Minibinder substitutions against a HicB-like antitoxin

The target is the HicB-like antitoxin of toxin-antitoxin system domain-containing protein from Rhodospirillales.

Target sequence: MAARYYPAILEKSSTGFGVHFPDLDGCTSAGETMEQAAANAEEALALHLSGMRKDGDRIPEPTPLDQVRADPDVTEAARILVRADLPAGRCAST

Starting binder sequence: ESKKERLDRLIKKVKTFPLFVSRRKQLKKLERKWRKKGMKAYKSISRELKSILKAFKLTATPDQGVSKKEIDNLINAV

The two are predicted to dock like this:
Amino acid sequence: MAARYYPAILEKSSTGFGVHFPDLDGCTSAGETMEQAAANAEEALALHLSGMRKDGDRIPEPTPLDQVRADPDVTEAARILVRADLPAGRCAST
Amino acid sequence: ESKKERLDRLIKKVKTFPLFVSRRKQLKKLERKWRKKGMKAYKSISRELKSILKAFKLTATPDQGVSKKEIDNLINAV
């Protein structure tokens, strides 16, 4: 297993915080607090990557956090790094 | 109801929900992929729509007009 850290954006809203991953279309979560949103995002990331692997989709490399561009329509509350564990050497088939 | 017709219906239903700004944009992107690729993208669209529904459920409130049971039913239908 090898660790990867994907940037995640926390968006503030009236009902809590939303989380999305710029590198992973449709990978999203939420929480009533920032702490809960971050915890739920870890679970969502693991599930999403598991689904992509099961479907044979290529898993994108993480964008460095300092290179993630802002969306002016989104009220960002925070940017975090979320850890995912992936099998090492997935491309080293013999 | 075919898988395509069901997914079309479910996407239209989710579009009526009071989604966070970023999640509304994710849904628009998902819909464009669905229109462009169709059934070739069925698995990824289903996974993404299910993720949007699960995220919506986590902060859903009764005044939004969608019960958590209804959200669960939609998740299971995907």

All structures and binding effects described here are computed, not measured.

The L30A variant is predicted to bind the target much less avidly than its parent, the starting design. Neither leucine nor alanine at this position in the binder's second helix makes steady contact with the target. Even so, binder K29, K43 and R47 lose their packing against target D25, D55 and M52, respectively. The leucine may support the fold that positions these residues, and it stays.

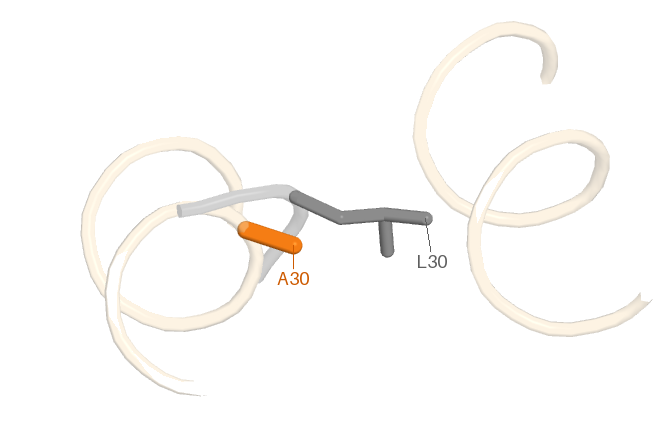
L30A has no target residue near enough to draw; close-ups show the old side chain in gray, the new one in orange and target residues in blue. Each close-up shows one of several predicted models, with close polar atoms joined by dashes; the text counts only contacts that most of the models share.

With I45V engineered into the binder, the target is predicted to find it a tighter partner. The position lies in the third helix, and neither residue touches the target consistently. The contacts do not explain the gain, though removing a methyl group might let the helices settle differently. This variant becomes the parent.

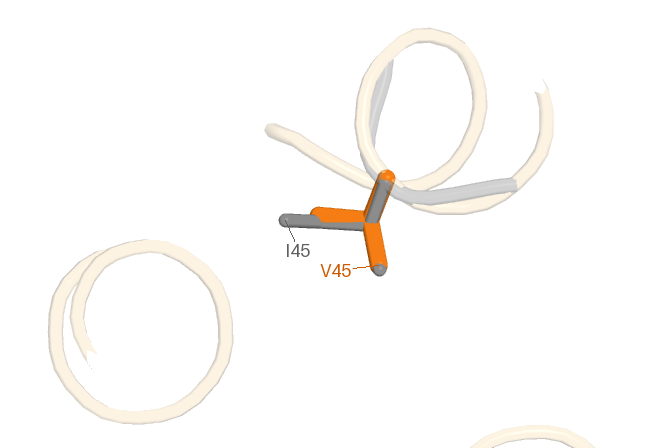
I45V is shown with no target residue close enough to draw.

For Q26A, the modelled interface is worse than the parent's. Binder Q26, in the second helix, hydrogen bonds to the backbone of target C27. Alanine has no polar side chain and makes no steady contact, which plausibly accounts for the loss in this parent. The substitution is dropped.

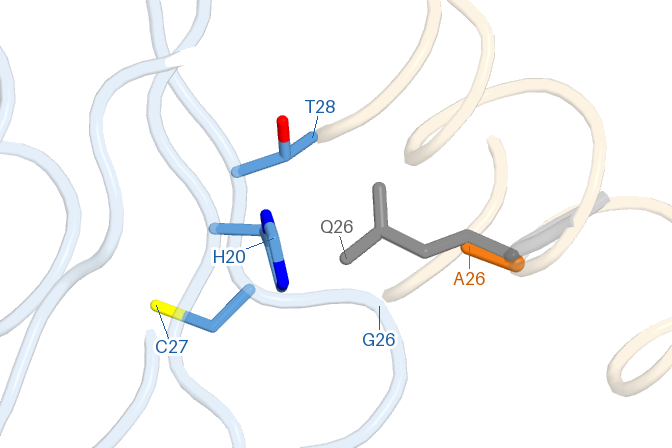
Q26A is shown with target H20, G26, C27 and T28.

Together, R23E, K43D and I52M are expected to reduce target engagement. Binder R23 hydrogen bonds to the backbone of target S29, whereas glutamate only grazes that residue. Binder K43 rests against target D55, and aspartate puts a second negative charge there. Binder position 52 makes only glancing contact before and after. The lost bond and the charge repulsion are both plausible causes, but cannot be separated. The parent is unchanged.

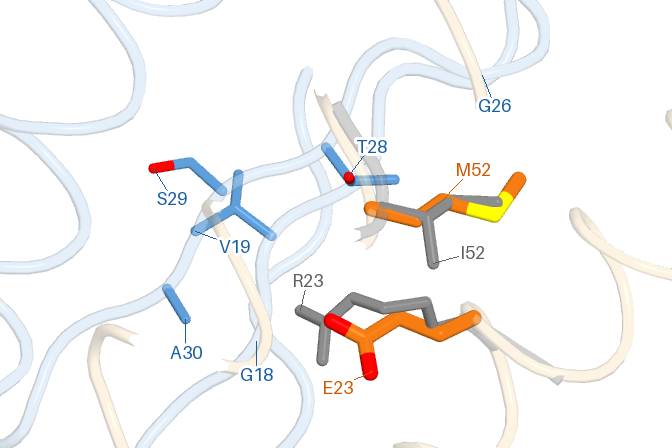
R23E and I52M are shown with target G18, G26, T28 and S29.

The variant combining K25R, K50Y and L58Y is predicted to bind far less avidly than the parent. Arginine keeps the salt bridges from binder position 25 to target D71 and D73, and binder position 50 has no steady contact either way. Tyrosine at binder position 58 lies against target A30 and N40, as leucine does. Binder Q26 loses its bond to target C27, but the contacts otherwise say little about so large a drop. None of the three is kept.

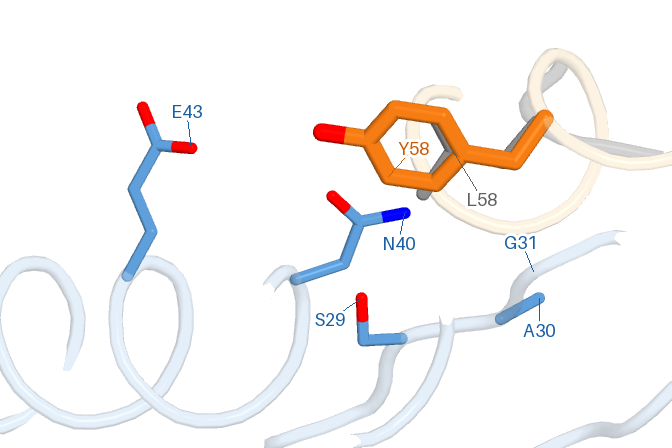
L58Y is shown with target S29, A30, G31, N40 and E43.

If V21S, E48F and L58A are introduced together, the target is expected to find the binder a much looser partner. Serine keeps the backbone hydrogen bond from binder V21 to target E11, but trades packing on target D73 and V74 for a bond to the D73 backbone. In the third helix, phenylalanine loses the contact of binder E48 with target D25, and alanine no longer reaches target N40. Thinner packing at all three sites may add up, and the set is discarded.

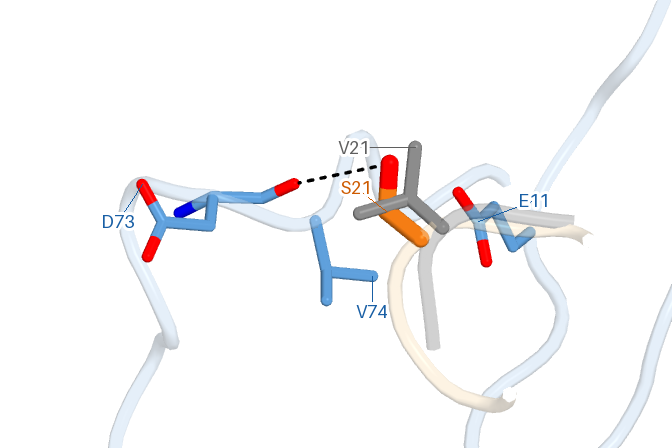
V21S is shown with target E11, D73 and V74.

The computed interface for E48D is poorer than that of the parent. Binder E48 lies against target D25 and G26, while aspartate, one methylene shorter, reaches only G26. Binder S51 also loses its hydrogen bonds to the backbone of target G26 and T28, and binder K29 stops packing on target D25. The charge is the same, so reach seems to be part of what this position needs. Glutamate stays.

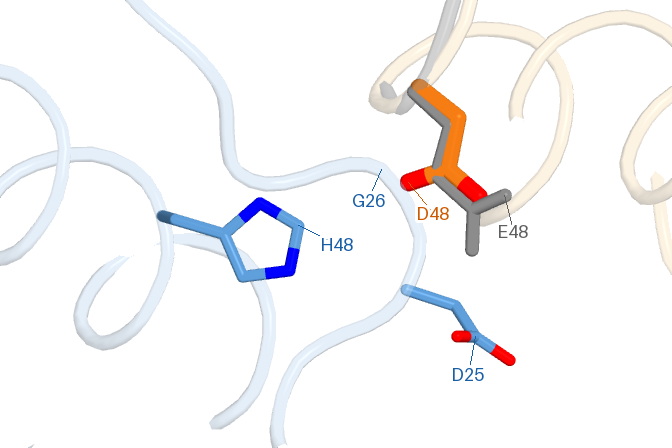
E48D is shown with target D25, G26 and H48.

The predicted effect of R23Y is improved target engagement. Like arginine, tyrosine hydrogen bonds from the binder's second helix to the backbone of target S29, and it also packs on target G18 and T28. Glycine leaves a strand's surface exposed, which probably suits a flat ring. Binder K25 gains packing on target D71, binder S51 adds a backbone bond to target T28, and binder Q26 switches its bond from target C27 to G26. R23Y joins I45V in the parent.

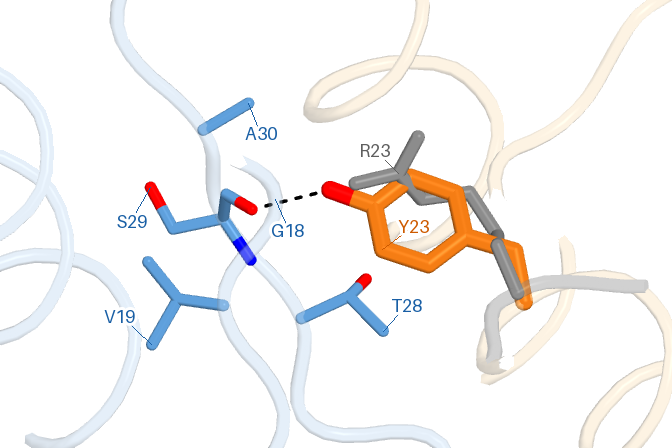
R23Y is shown with target G18, V19, T28, S29 and A30.

The V21I variant is expected to bind about as well as the parent. Both residues form the backbone hydrogen bond to target E11 and pack against target D73 and V74. The site appears to accept either branched hydrophobic side chain, with no reward for the extra carbon. Valine is retained.

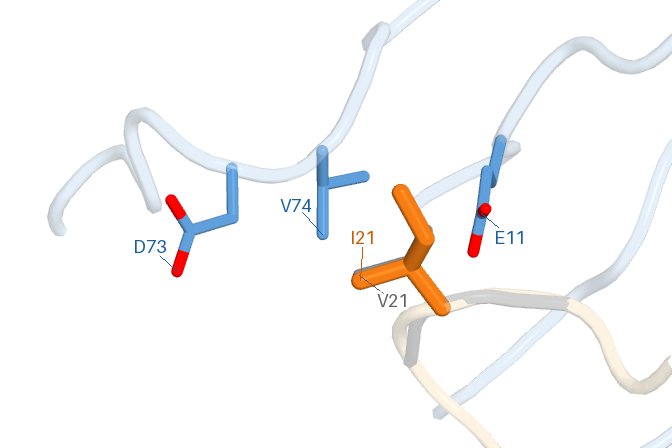
V21I is shown with target E11, D73 and V74.

With R47Q in the binder, the target is predicted to find it a far looser partner. From the third helix, arginine lies along target G51 and M52 and forms salt bridges with target D55 and D57. Glutamine, shorter and neutral, only brushes D55. Binder K43 picks up a salt bridge to that aspartate, apparently too little to replace the arginine's reach and charge. R47 remains in the binder.

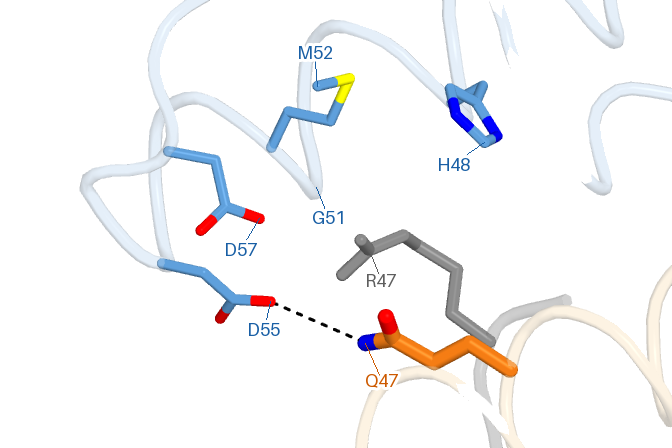
R47Q is shown with target H48, G51, M52, D55 and D57.

For F20A, L58P and Q64S together, the modelled interface is much worse than the parent's, and no reliable binding arrangement emerges. In the parent, binder F20 sits in the loop before the second helix and covers target E11, S13, G16, F17 and G18. Binder L58 packs on target A30 and N40, and binder Q64 hardly meets target T15. Removing the ring or putting proline into the third helix could each be damaging, but this variant cannot apportion the blame. It is set aside.

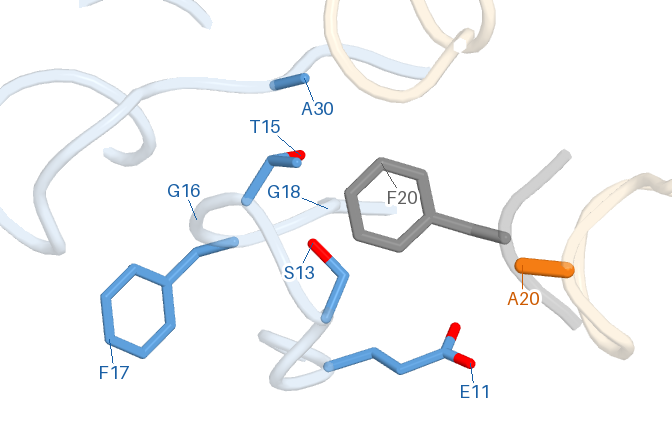
F20A is shown with target E11, S13, G16, F17 and G18.

Combining S51E, I52V and A55I is expected to reduce target engagement sharply. Binder S51 hydrogen bonds to target G26 and T28, and glutamate gives up these bonds for one to target H48. Valine loses the backbone bond from binder I52 to target T28. Isoleucine at binder position 55 keeps alanine's contacts with target T28 and S29, while binder Y23 and L58 lose packing on target G18 and N40. Larger side chains may hold the third helix away from the target strand. The parent stands.

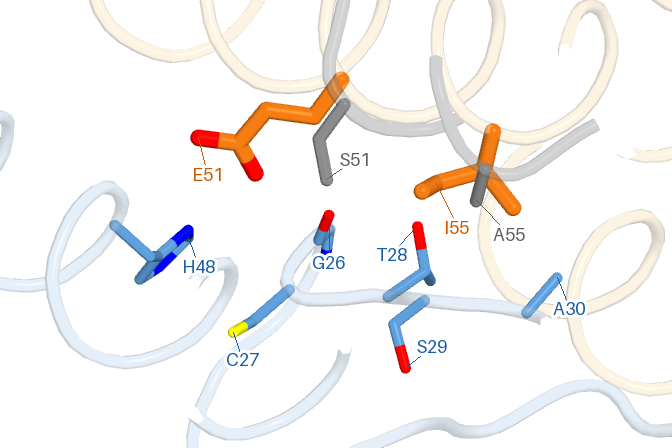
S51E and A55I are shown with target G26, T28, S29 and H48.

The K25R variant is predicted to bind about as avidly as the parent. Arginine preserves both salt bridges, to target D71 and D73, though it packs only on D73 and binder S22 loses a bond to target H20. Either positive side chain seems adequate for this acidic loop. That points to K50Y or L58Y in the earlier triple variant, although its parent was different. Lysine stays.

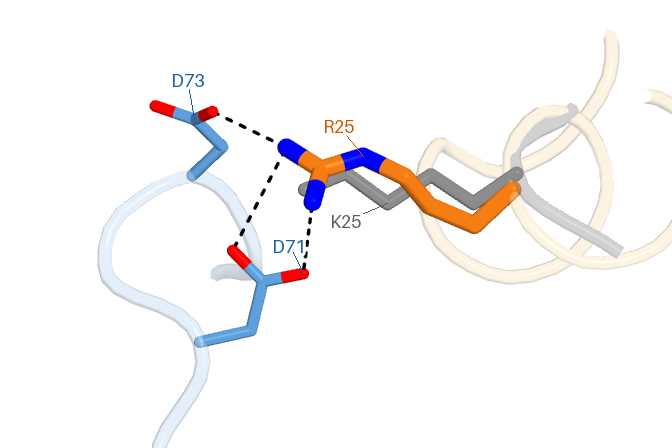
K25R is shown with target D71 and D73.

If K43R, S51A and Q64N are built in, the target is expected to find the binder a much looser partner. Arginine adds a salt bridge to target D55, and binder position 64 remains at the fringe of target T15. Alanine keeps the backbone bond from binder position 51 to target T28, but lacks the hydroxyl that bonds to target G26 and T28. Binder I52 also loses its bond to T28. The missing hydroxyl is a reasonable suspect, though S51A is not tested alone. None is carried forward.

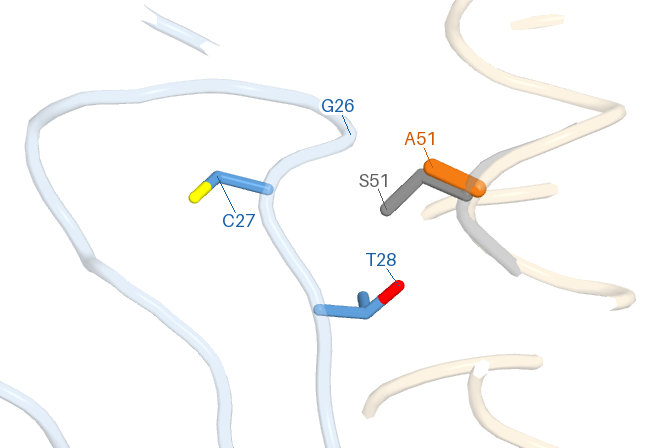
S51A is shown with target G26, C27 and T28.

The computed interface for F20N is far poorer than the parent's. Asparagine touches and hydrogen bonds to target E11, but leaves the phenylalanine's other partners, target S13 and G16 through G18, uncovered. At the far end of the third helix, binder L58 and T59 lose packing on target N40 and A30, despite new binder contacts with target T15. A polar bond seems a poor exchange for a broad aromatic surface, consistent with the variant containing F20A. Phenylalanine is kept.

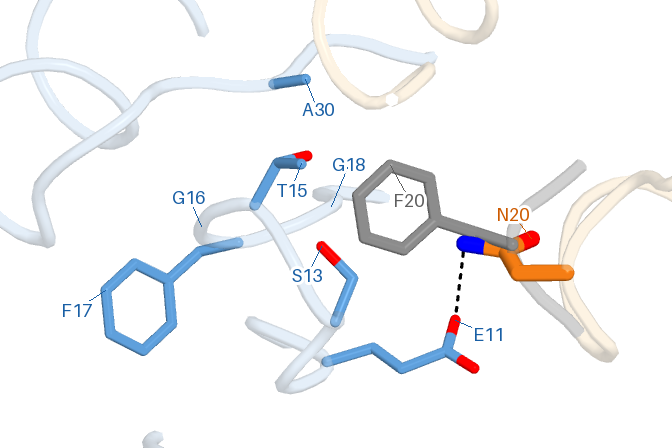
F20N is shown with target E11, S13, G16, F17 and G18.

The predicted effect of Q26A, R32E and K40S together is improved target engagement. Alanine gives up the hydrogen bond from binder Q26 to the backbone of target G26, and binder positions 32 and 40 have no steady target contact before or after. Binder R47 gains packing on target H48, while binder S22 loses a bond to target H20. These changes do not clearly explain the gain. Q26A alone fares worse in an earlier parent, so its effect may depend on context, or the other two may outweigh it. All three enter the parent.

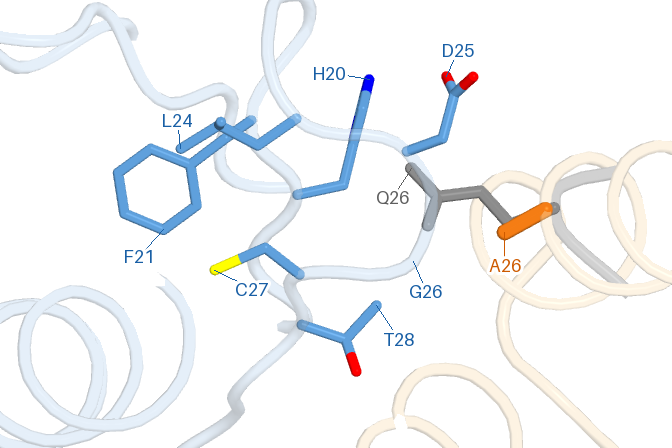
Q26A is shown with target H20, D25, G26, C27 and T28.

The E48M variant is predicted to bind less avidly than the parent. Methionine packs on target D25 and G26 just as glutamate does, and binder T59 loses contact with target A30. The local contacts do not explain the decline. Taken with E48D and the variant containing E48F, it suggests that both length and a carboxylate matter here. Glutamate is retained.

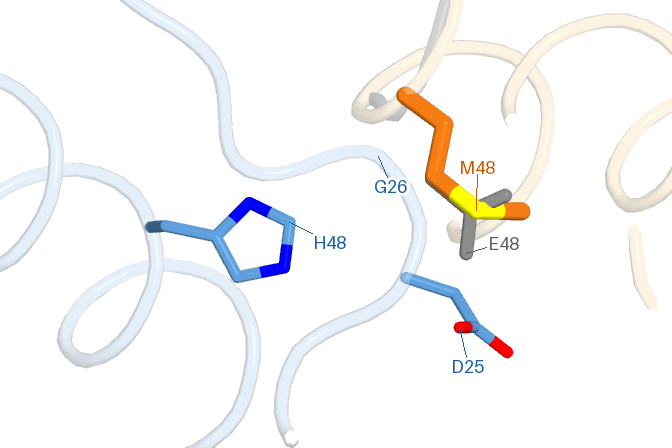
E48M is shown with target D25, G26 and H48.

The best design overall carries R23Y, Q26A, R32E, K40S and I45V. It is predicted to bind far better than the starting design, with a confidently modelled interface.

Final binder sequence: ESKKERLDRLIKKVKTFPLFVSYRKALKKLEEKWRKKGMSAYKSVSRELKSILKAFKLTATPDQGVSKKEIDNLINAV

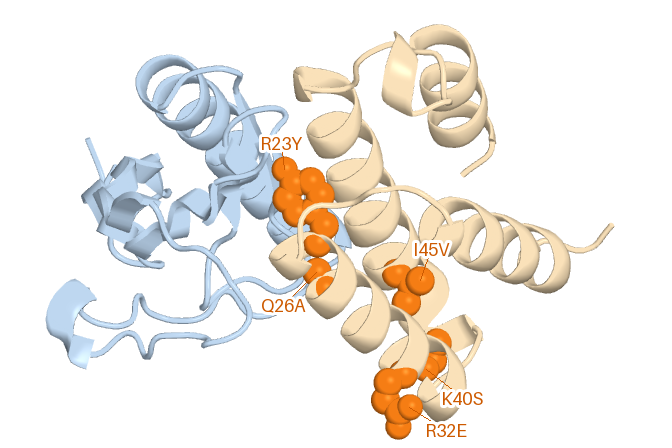
The final complex shows the target in pale blue, the binder in pale orange and the side chains that differ from the start as orange spheres.

The predictions favor aromatic rings against the target's glycine-containing stretch, with binder F20 over target E11, S13 and G16 through G18, and binder Y23 on target G18 and T28 while bonding to the S29 backbone. Between them, valine or isoleucine at binder position 21 suits target D73 and V74. The acidic patches call for positive side chains: arginine at binder position 47 for target D55 and D57, and lysine or arginine at binder position 25 for target D71 and D73. Along the third helix, the models prefer glutamate at position 48 and, on the evidence of combined substitutions only, a small hydroxyl at 51, alanine at 55 and leucine at 58.

The predictions argue against shrinking binder F20, neutralizing binder R47 or replacing binder E48. More tentatively, they disfavor placing an acid beside target D55 or crowding target T28. Residues without steady target contact also need care, since the models favor leucine over alanine at binder position 30 and valine over isoleucine at binder position 45.